# Nanobody swaps against an Erysipelotrichales helix-turn-helix protein

The binder, a nanobody (VHH), covered a mostly helical surface in the N-terminal half of its target, a helix-turn-helix domain containing protein from Erysipelotrichales. The target sequence used may be just one domain of that protein.

Target sequence: MSKTNKIKSLLALKGVKSVDYTYALGLSRPQALNTKYSRDAFSGDDLIRLAELTGTRLAFIDPRTREPLVLFEADDVKPKDTDD

Starting design: QVQLVESGGGSVQAGGSLRLSCAASGNISDMVFLGWFRQAPGKEREGVAALFTSDGDLYYADSVKGRFTVSLDNAKNTVYLQMNSLKPEDTALYYCAALAQDSYDDDDALDVEIYWGQGTQVTVSA

The two are predicted to dock like this:
């Protein structure tokens, strides 16, 4: 299953629309998100923003214990850094 | 379209058990997940348990971990929720929920939707 399908599944499970994910990614129109969907092109920052939007956390989890080892936060998303 | 038929709800005393069933139309391999949500009076609908069909991963809400078990019978296209050690706070309308794989085939659709059953009442008395 692609990242796109997993993302759409999480959105549906949490009652969140792709329009809201579009704006959480800083995109101006849903067509820009649809392009990312069709290319399956999602960065770690995109997934962190998805987690924030859906009230979940992006994490690396120990597969044996199912406990989170490393969690990502909204503050981990890199701000636009084109000037410095 | 996916059709979902729940059964197995009822009344039980605290500490008791119930098993819910949900028969899904179509082939289970055509589903992304199958599972259960519940809605208590005056509360939002919440996810309880789900099974992701491609890899068998399971989801459980923290409030039911260790007490509820979701399972799948592929031959019958039926997902089950075994509810043990029931508490009065488990009282709710329980909905079968499905996300179908064919929802991704429309490249013009940005969102996929969960299909809902009509719900089955579970009442747990003290």
């Amino acid at each position: 299953m692609s990242k796109t399908n997993k993302i759409k599944s999480l959105l549906a499970l949490k009652g969140v629309k792709s329009v809201d994910y579009t704006y959480a990614l800083g995109l101006s129109r849903p067509q820009a998100l649809n392009t990312k969907y069709s290319r399956d092109a999602f960065s770690g920052d995109d997934l962190i923003r998805l987690a924030e939007l859906t009230g979940t956390r992006l994490a690396f989890i120990d597969p044996r214990t199912r406990e989170p080892l490393v969690l990502f936060e909204a503050d981990d998303v890199k701000p636009k850094d084109t000037d410095d | 379209q996916v059709q979902l038929v729940e059964s197995g709800g009822g009344s039980v005393q605290a500490g008791g058990s119930l098993r819910l069933s949900c028969a899904a139309s179509g082939n289970i391999s055509d589903m992304v997940f199958l599972g259960w949500f519940r809605q208590a009076p005056g509360k939002e609908r919440e996810g309880v348990a789900a099974l992701f069909t491609s890899d068998g991963d399971l989801y459980y809400a923290d409030s039911v971990k260790g007490r509820f078990t979701v399972s799948l019978d592929n031959a019958k296209n039926t997902v089950y929720l075994q509810m043990n050690s029931l508490k009065p706070e488990d009282t709710a309308l329980y909905y079968c929920a499905a996300l179908a794989q064919d929802s991704y085939d429309d490249d013009d659709a940005l969102d996929v939707e969960i299909y809902w059953g009509q719900g089955t009442q579970v009442t747990v008395s003290a």

Residues were numbered sequentially along each chain, without an antibody scheme. At the start, binder F33, F37 and I114 lay against target L13, while CDR3 also reached target N5, K8, S9, S18 and nearby residues. Each variant carried one swap in the binder and was compared with the working design, the best so far. All structures and binding effects were computational predictions, and nothing was measured.

## 1. F33D

The F33D variant was predicted to bind less favorably than the starting design, which remained the working design. F33 in CDR1 had rested against target L13, and the aspartate variant could not be placed with confidence. A carboxylate was probably a poor substitute for a ring beside a leucine.

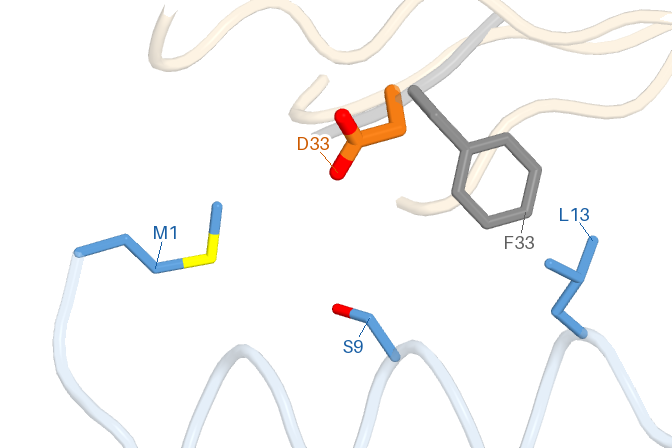
F33D laid onto the earlier pose near target M1, S9 and L13, with the old side chain gray, the new one orange and target residues blue. In every panel, a dashed line is a polar contact in that particular model; the text follows the consensus of the predictions, so the two can differ.

## 2. V32K

V32K was expected to compromise binding and was dropped. V32 in CDR1 had touched target M1, but lysine left the binder's placement uncertain. A long, charged side chain may have fitted badly against the lysine-rich start of the target.

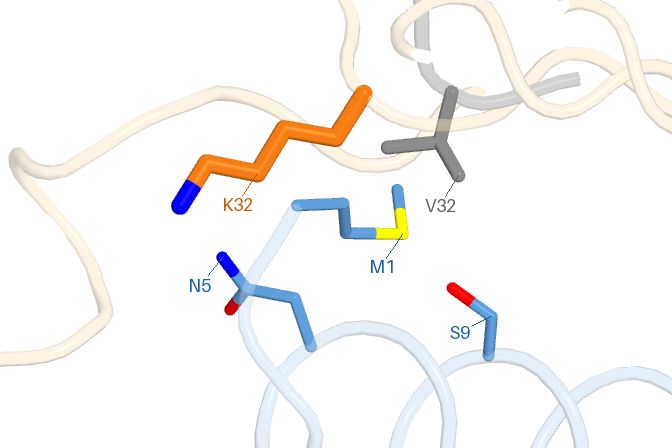
V32K with target M1, N5 and S9.

## 3. L110G

Predicted affinity improved with L110G, which entered the working design. In CDR3, L110 had lain against target P30, N34 and Y37, its backbone hydrogen-bonded to target S18. Glycine gave up the packing, kept that bond and added a backbone bond to N34.

The pose shifted too. Binder V32, F33 and F37 gained contacts with target N5, S9 and A12, respectively. Binder Y104 lost its contacts with N5 and S9, and binder D111 lost a hydrogen bond to S18. Removing the leucine may have let the whole binder settle more favorably.

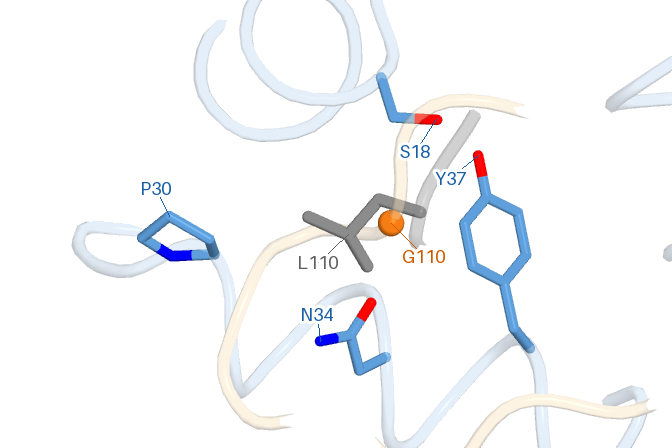
L110G with target S18, P30, N34 and Y37.

## 4. D102Y

The D102Y variant was computed to bind more favorably than the working design and replaced it. D102 in CDR3 had only grazed target K8. Tyrosine packed against target T4, K8, Y37 and S38, and its backbone hydrogen-bonded to target N5. Binder A50 also reached target L13, while binder G110 lost its bond to N34. The ring probably filled a surface that the short aspartate had left open.

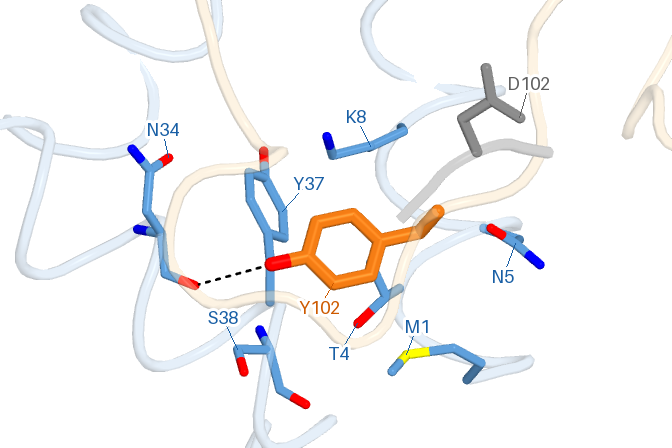
D102Y with target T4, N5, K8, Y37, S38 and neighbors.

## 5. V32N

V32N was predicted to weaken binding greatly and was not kept. Like valine, asparagine sat against target N5, and it added a hydrogen bond to target S9, but binder A50 lost touch with target L13. The new bond may not have repaid the cost of stripping water from an amide. Together with V32K, this suggested a preference for a small nonpolar residue.

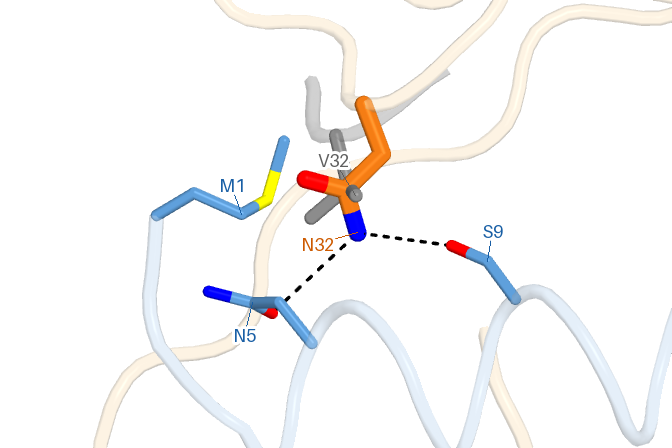
V32N with target M1, N5 and S9.

## 6. Q101L

Computed affinity fell sharply with Q101L, so glutamine stayed. This CDR3 residue had only brushed target N5, yet the leucine variant had no reliable pose. So light a contact did not explain the loss, though glutamine may have helped to shape the loop.

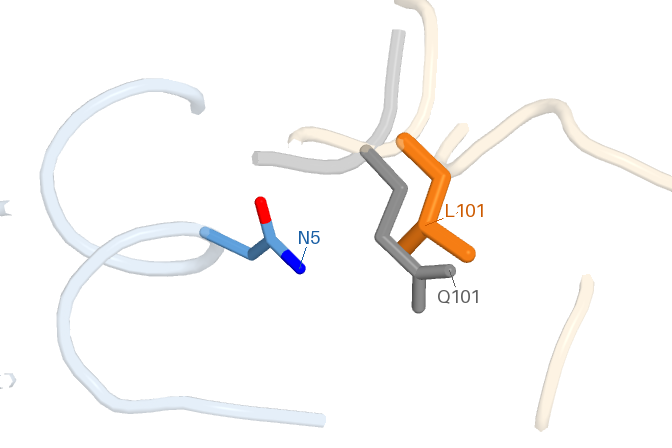
Q101L beside target N5.

## 7. L99M

The L99M variant was predicted to bind more favorably and became the working design. Both leucine and methionine at this CDR3 position packed against target K8 and S9, so the contacts did not account for the gain. The flexible, unbranched methionine may simply have fitted the helix better.

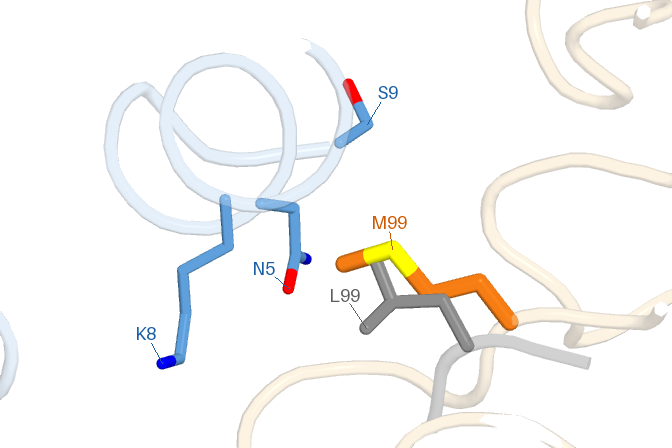
L99M with target N5, K8 and S9.

## 8. Y59E

Y59E was expected to compromise binding severely and was discarded. Y59 in CDR2 had covered target L13, whereas glutamate gave no dependable model of the complex. As with F33D, replacing a ring with an acid probably deprived that leucine of a nonpolar partner.

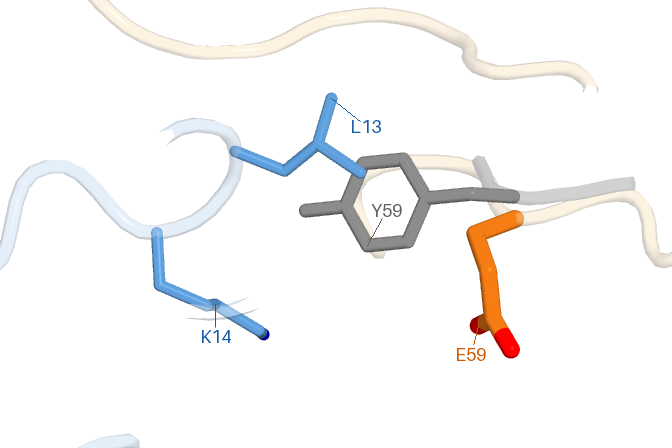
Y59E laid onto the earlier pose, with target L13 and K14.

## 9. Y102F

Predicted affinity was about the same with Y102F, and the working design kept tyrosine. Phenylalanine preserved the packing against target T4, K8, Y37 and S38 and the backbone bond to N5. The hydroxyl therefore seemed to contribute little.

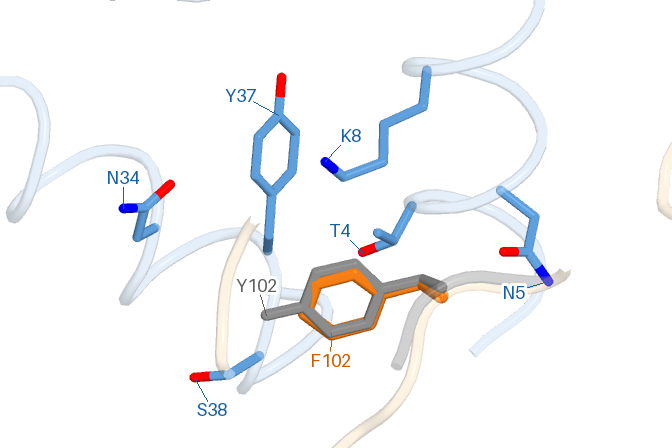
Y102F with target T4, N5, K8, N34, Y37 and S38.

## 10. Y102L

The Y102L variant was computed to bind far less favorably and was set aside. Of the tyrosine's partners, leucine retained only target K8, losing T4, Y37, S38 and the backbone bond to N5. Hydrophobicity alone was apparently insufficient without the reach and flat face of a ring.

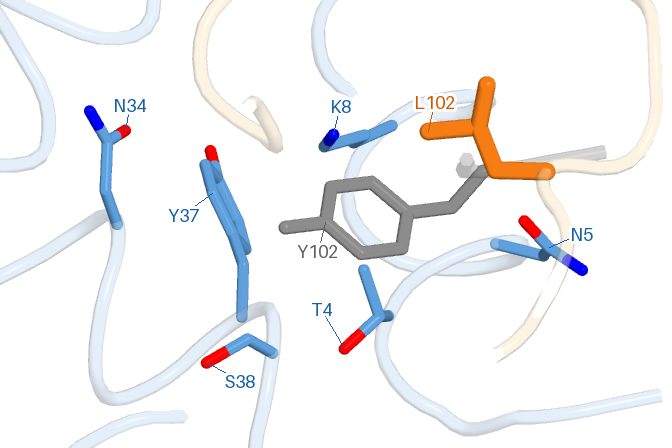
Y102L with target T4, N5, K8, N34, Y37 and S38.

## 11. V112P

V112P was expected to improve binding and was carried forward. By this stage, V112 in CDR3 had no consistent contact with the target. Proline lay against target K8, and hydrogen bonds formed from the binder G110 backbone to target S18 and from binder D111 to the S18 backbone. By restricting the loop, proline may have held these neighbors in position.

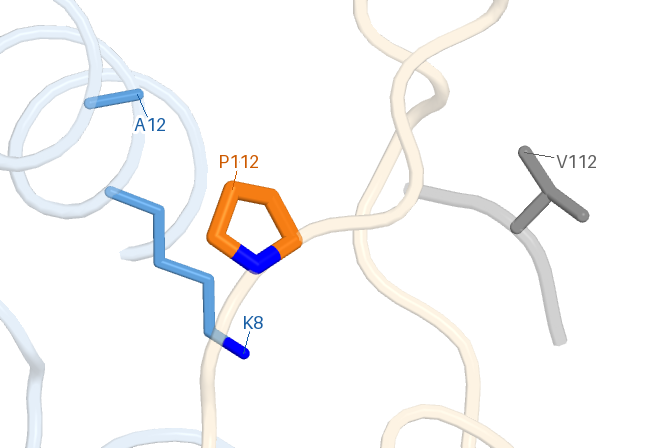
V112P with target K8 and A12, the old binder laid onto the new pose.

## 12. D108P

Computed affinity was essentially unaltered by D108P, which was not adopted. D108 in CDR3 had made no lasting contact, and proline only skimmed target P30 and N34. The position seemed too peripheral for this swap to matter much.

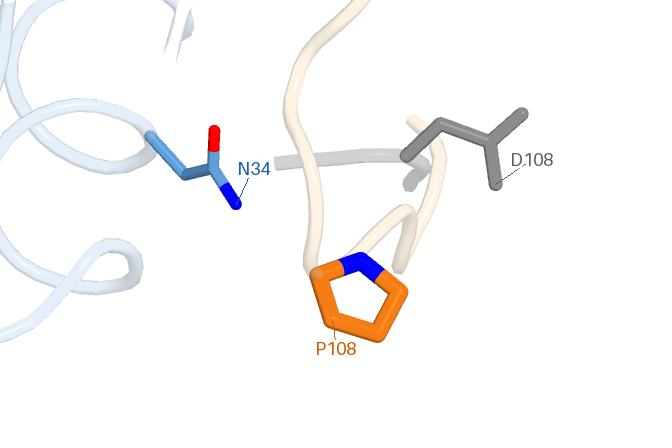
D108P near target N34, the old binder laid onto the new pose.

## 13. D55L

The D55L variant was predicted to bind less favorably, so aspartate was retained. D55 in CDR2 had formed a salt bridge with target K6, while leucine found no stable partner. Losing the charge pair was the likely cause.

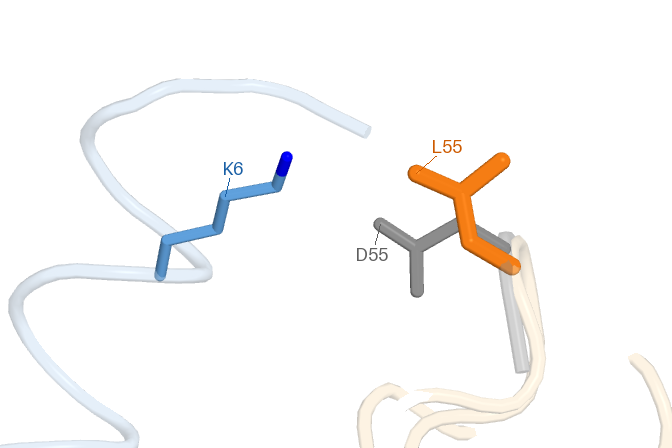
D55L beside target K6.

## 14. Y102I

Y102I was expected to weaken binding, and tyrosine again stayed. Isoleucine kept target T4, K8 and the backbone bond to N5, but lost Y37, S38 and M1, which tyrosine now also touched. A new salt bridge between binder D108 and target K8 did not appear to compensate. Both aliphatic swaps had lost Y37 and S38, suggesting that spanning to them mattered.

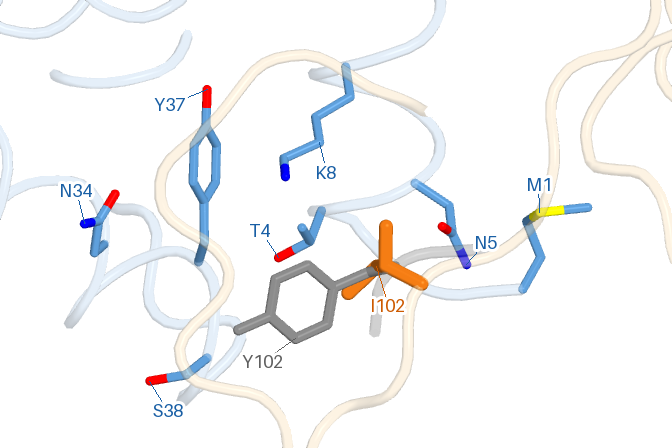
Y102I with target M1, T4, N5, K8, Y37 and S38.

## 15. D57E

Predicted affinity barely moved with D57E, leaving the working design unchanged. D57 in CDR2 had no regular partner, while the longer glutamate formed a salt bridge with target R66. This pair lay outside the main site, where exposure to water may have limited its value.

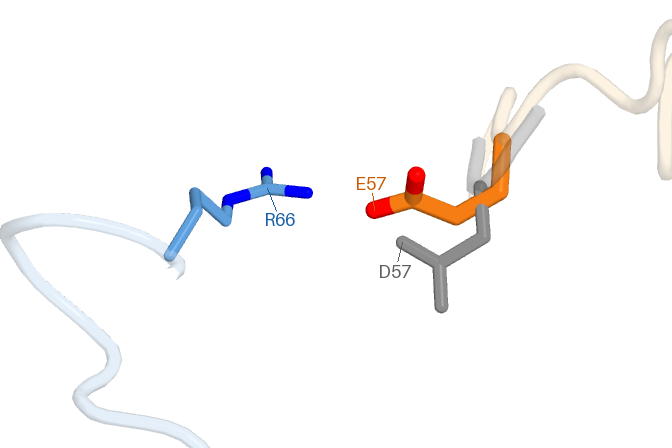
D57E beside target R66.

## 16. F52E

The F52E variant was computed to bind less favorably and was not kept. F52 in CDR2 had packed against target S9 and L13, and glutamate traded both for a salt bridge with target K6. That lysine already had binder D55 as a partner in the working design, so the new pair was probably worth less than the lost packing.

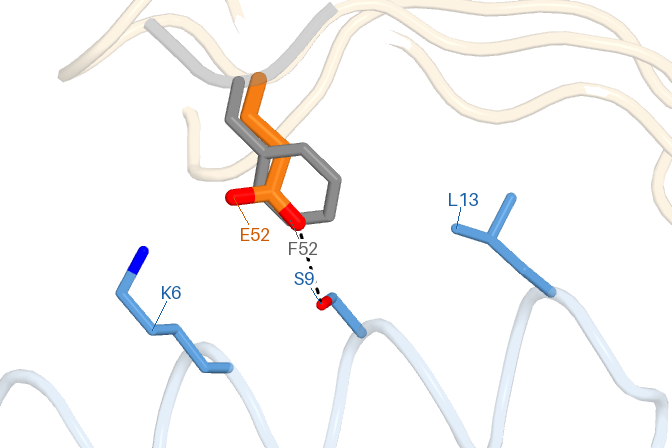
F52E with target K6, S9 and L13.

## The final design and what the target favored

The best design combined L110G, D102Y, L99M and V112P, all in CDR3. It was predicted to bind far better than the starting design, with a confidently modelled interface.

Final design: QVQLVESGGGSVQAGGSLRLSCAASGNISDMVFLGWFRQAPGKEREGVAALFTSDGDLYYADSVKGRFTVSLDNAKNTVYLQMNSLKPEDTALYYCAAMAQYSYDDDDAGDPEIYWGQGTQVTVSA

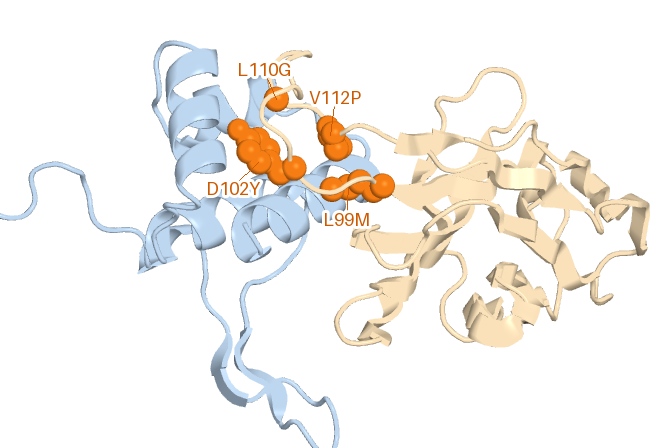
The final complex, with the target pale blue, the binder pale orange and the side chains that differed from the start as orange spheres.

The predictions favored nonpolar cover over target L13, supplied by binder F33, F37, A50, F52 and Y59. Around target K8, they favored an aromatic ring at binder position 102, either tyrosine or phenylalanine, that reached target Y37 and S38. Methionine was preferred to leucine at binder position 99, and glycine at 110 and proline at 112 suited the stretch of CDR3 that hydrogen-bonded to target S18. They also favored keeping the binder's small V32 and polar Q101 beside target N5, and its acidic D55 opposite target K6.

The swaps to avoid, by these predictions, were acids in place of the binder's rings at 33, 52 and 59, lysine or asparagine at 32, leucine at 55 or 101, and branched aliphatic side chains at 102. A new hydrogen bond or salt bridge was not in itself enough to improve predicted binding.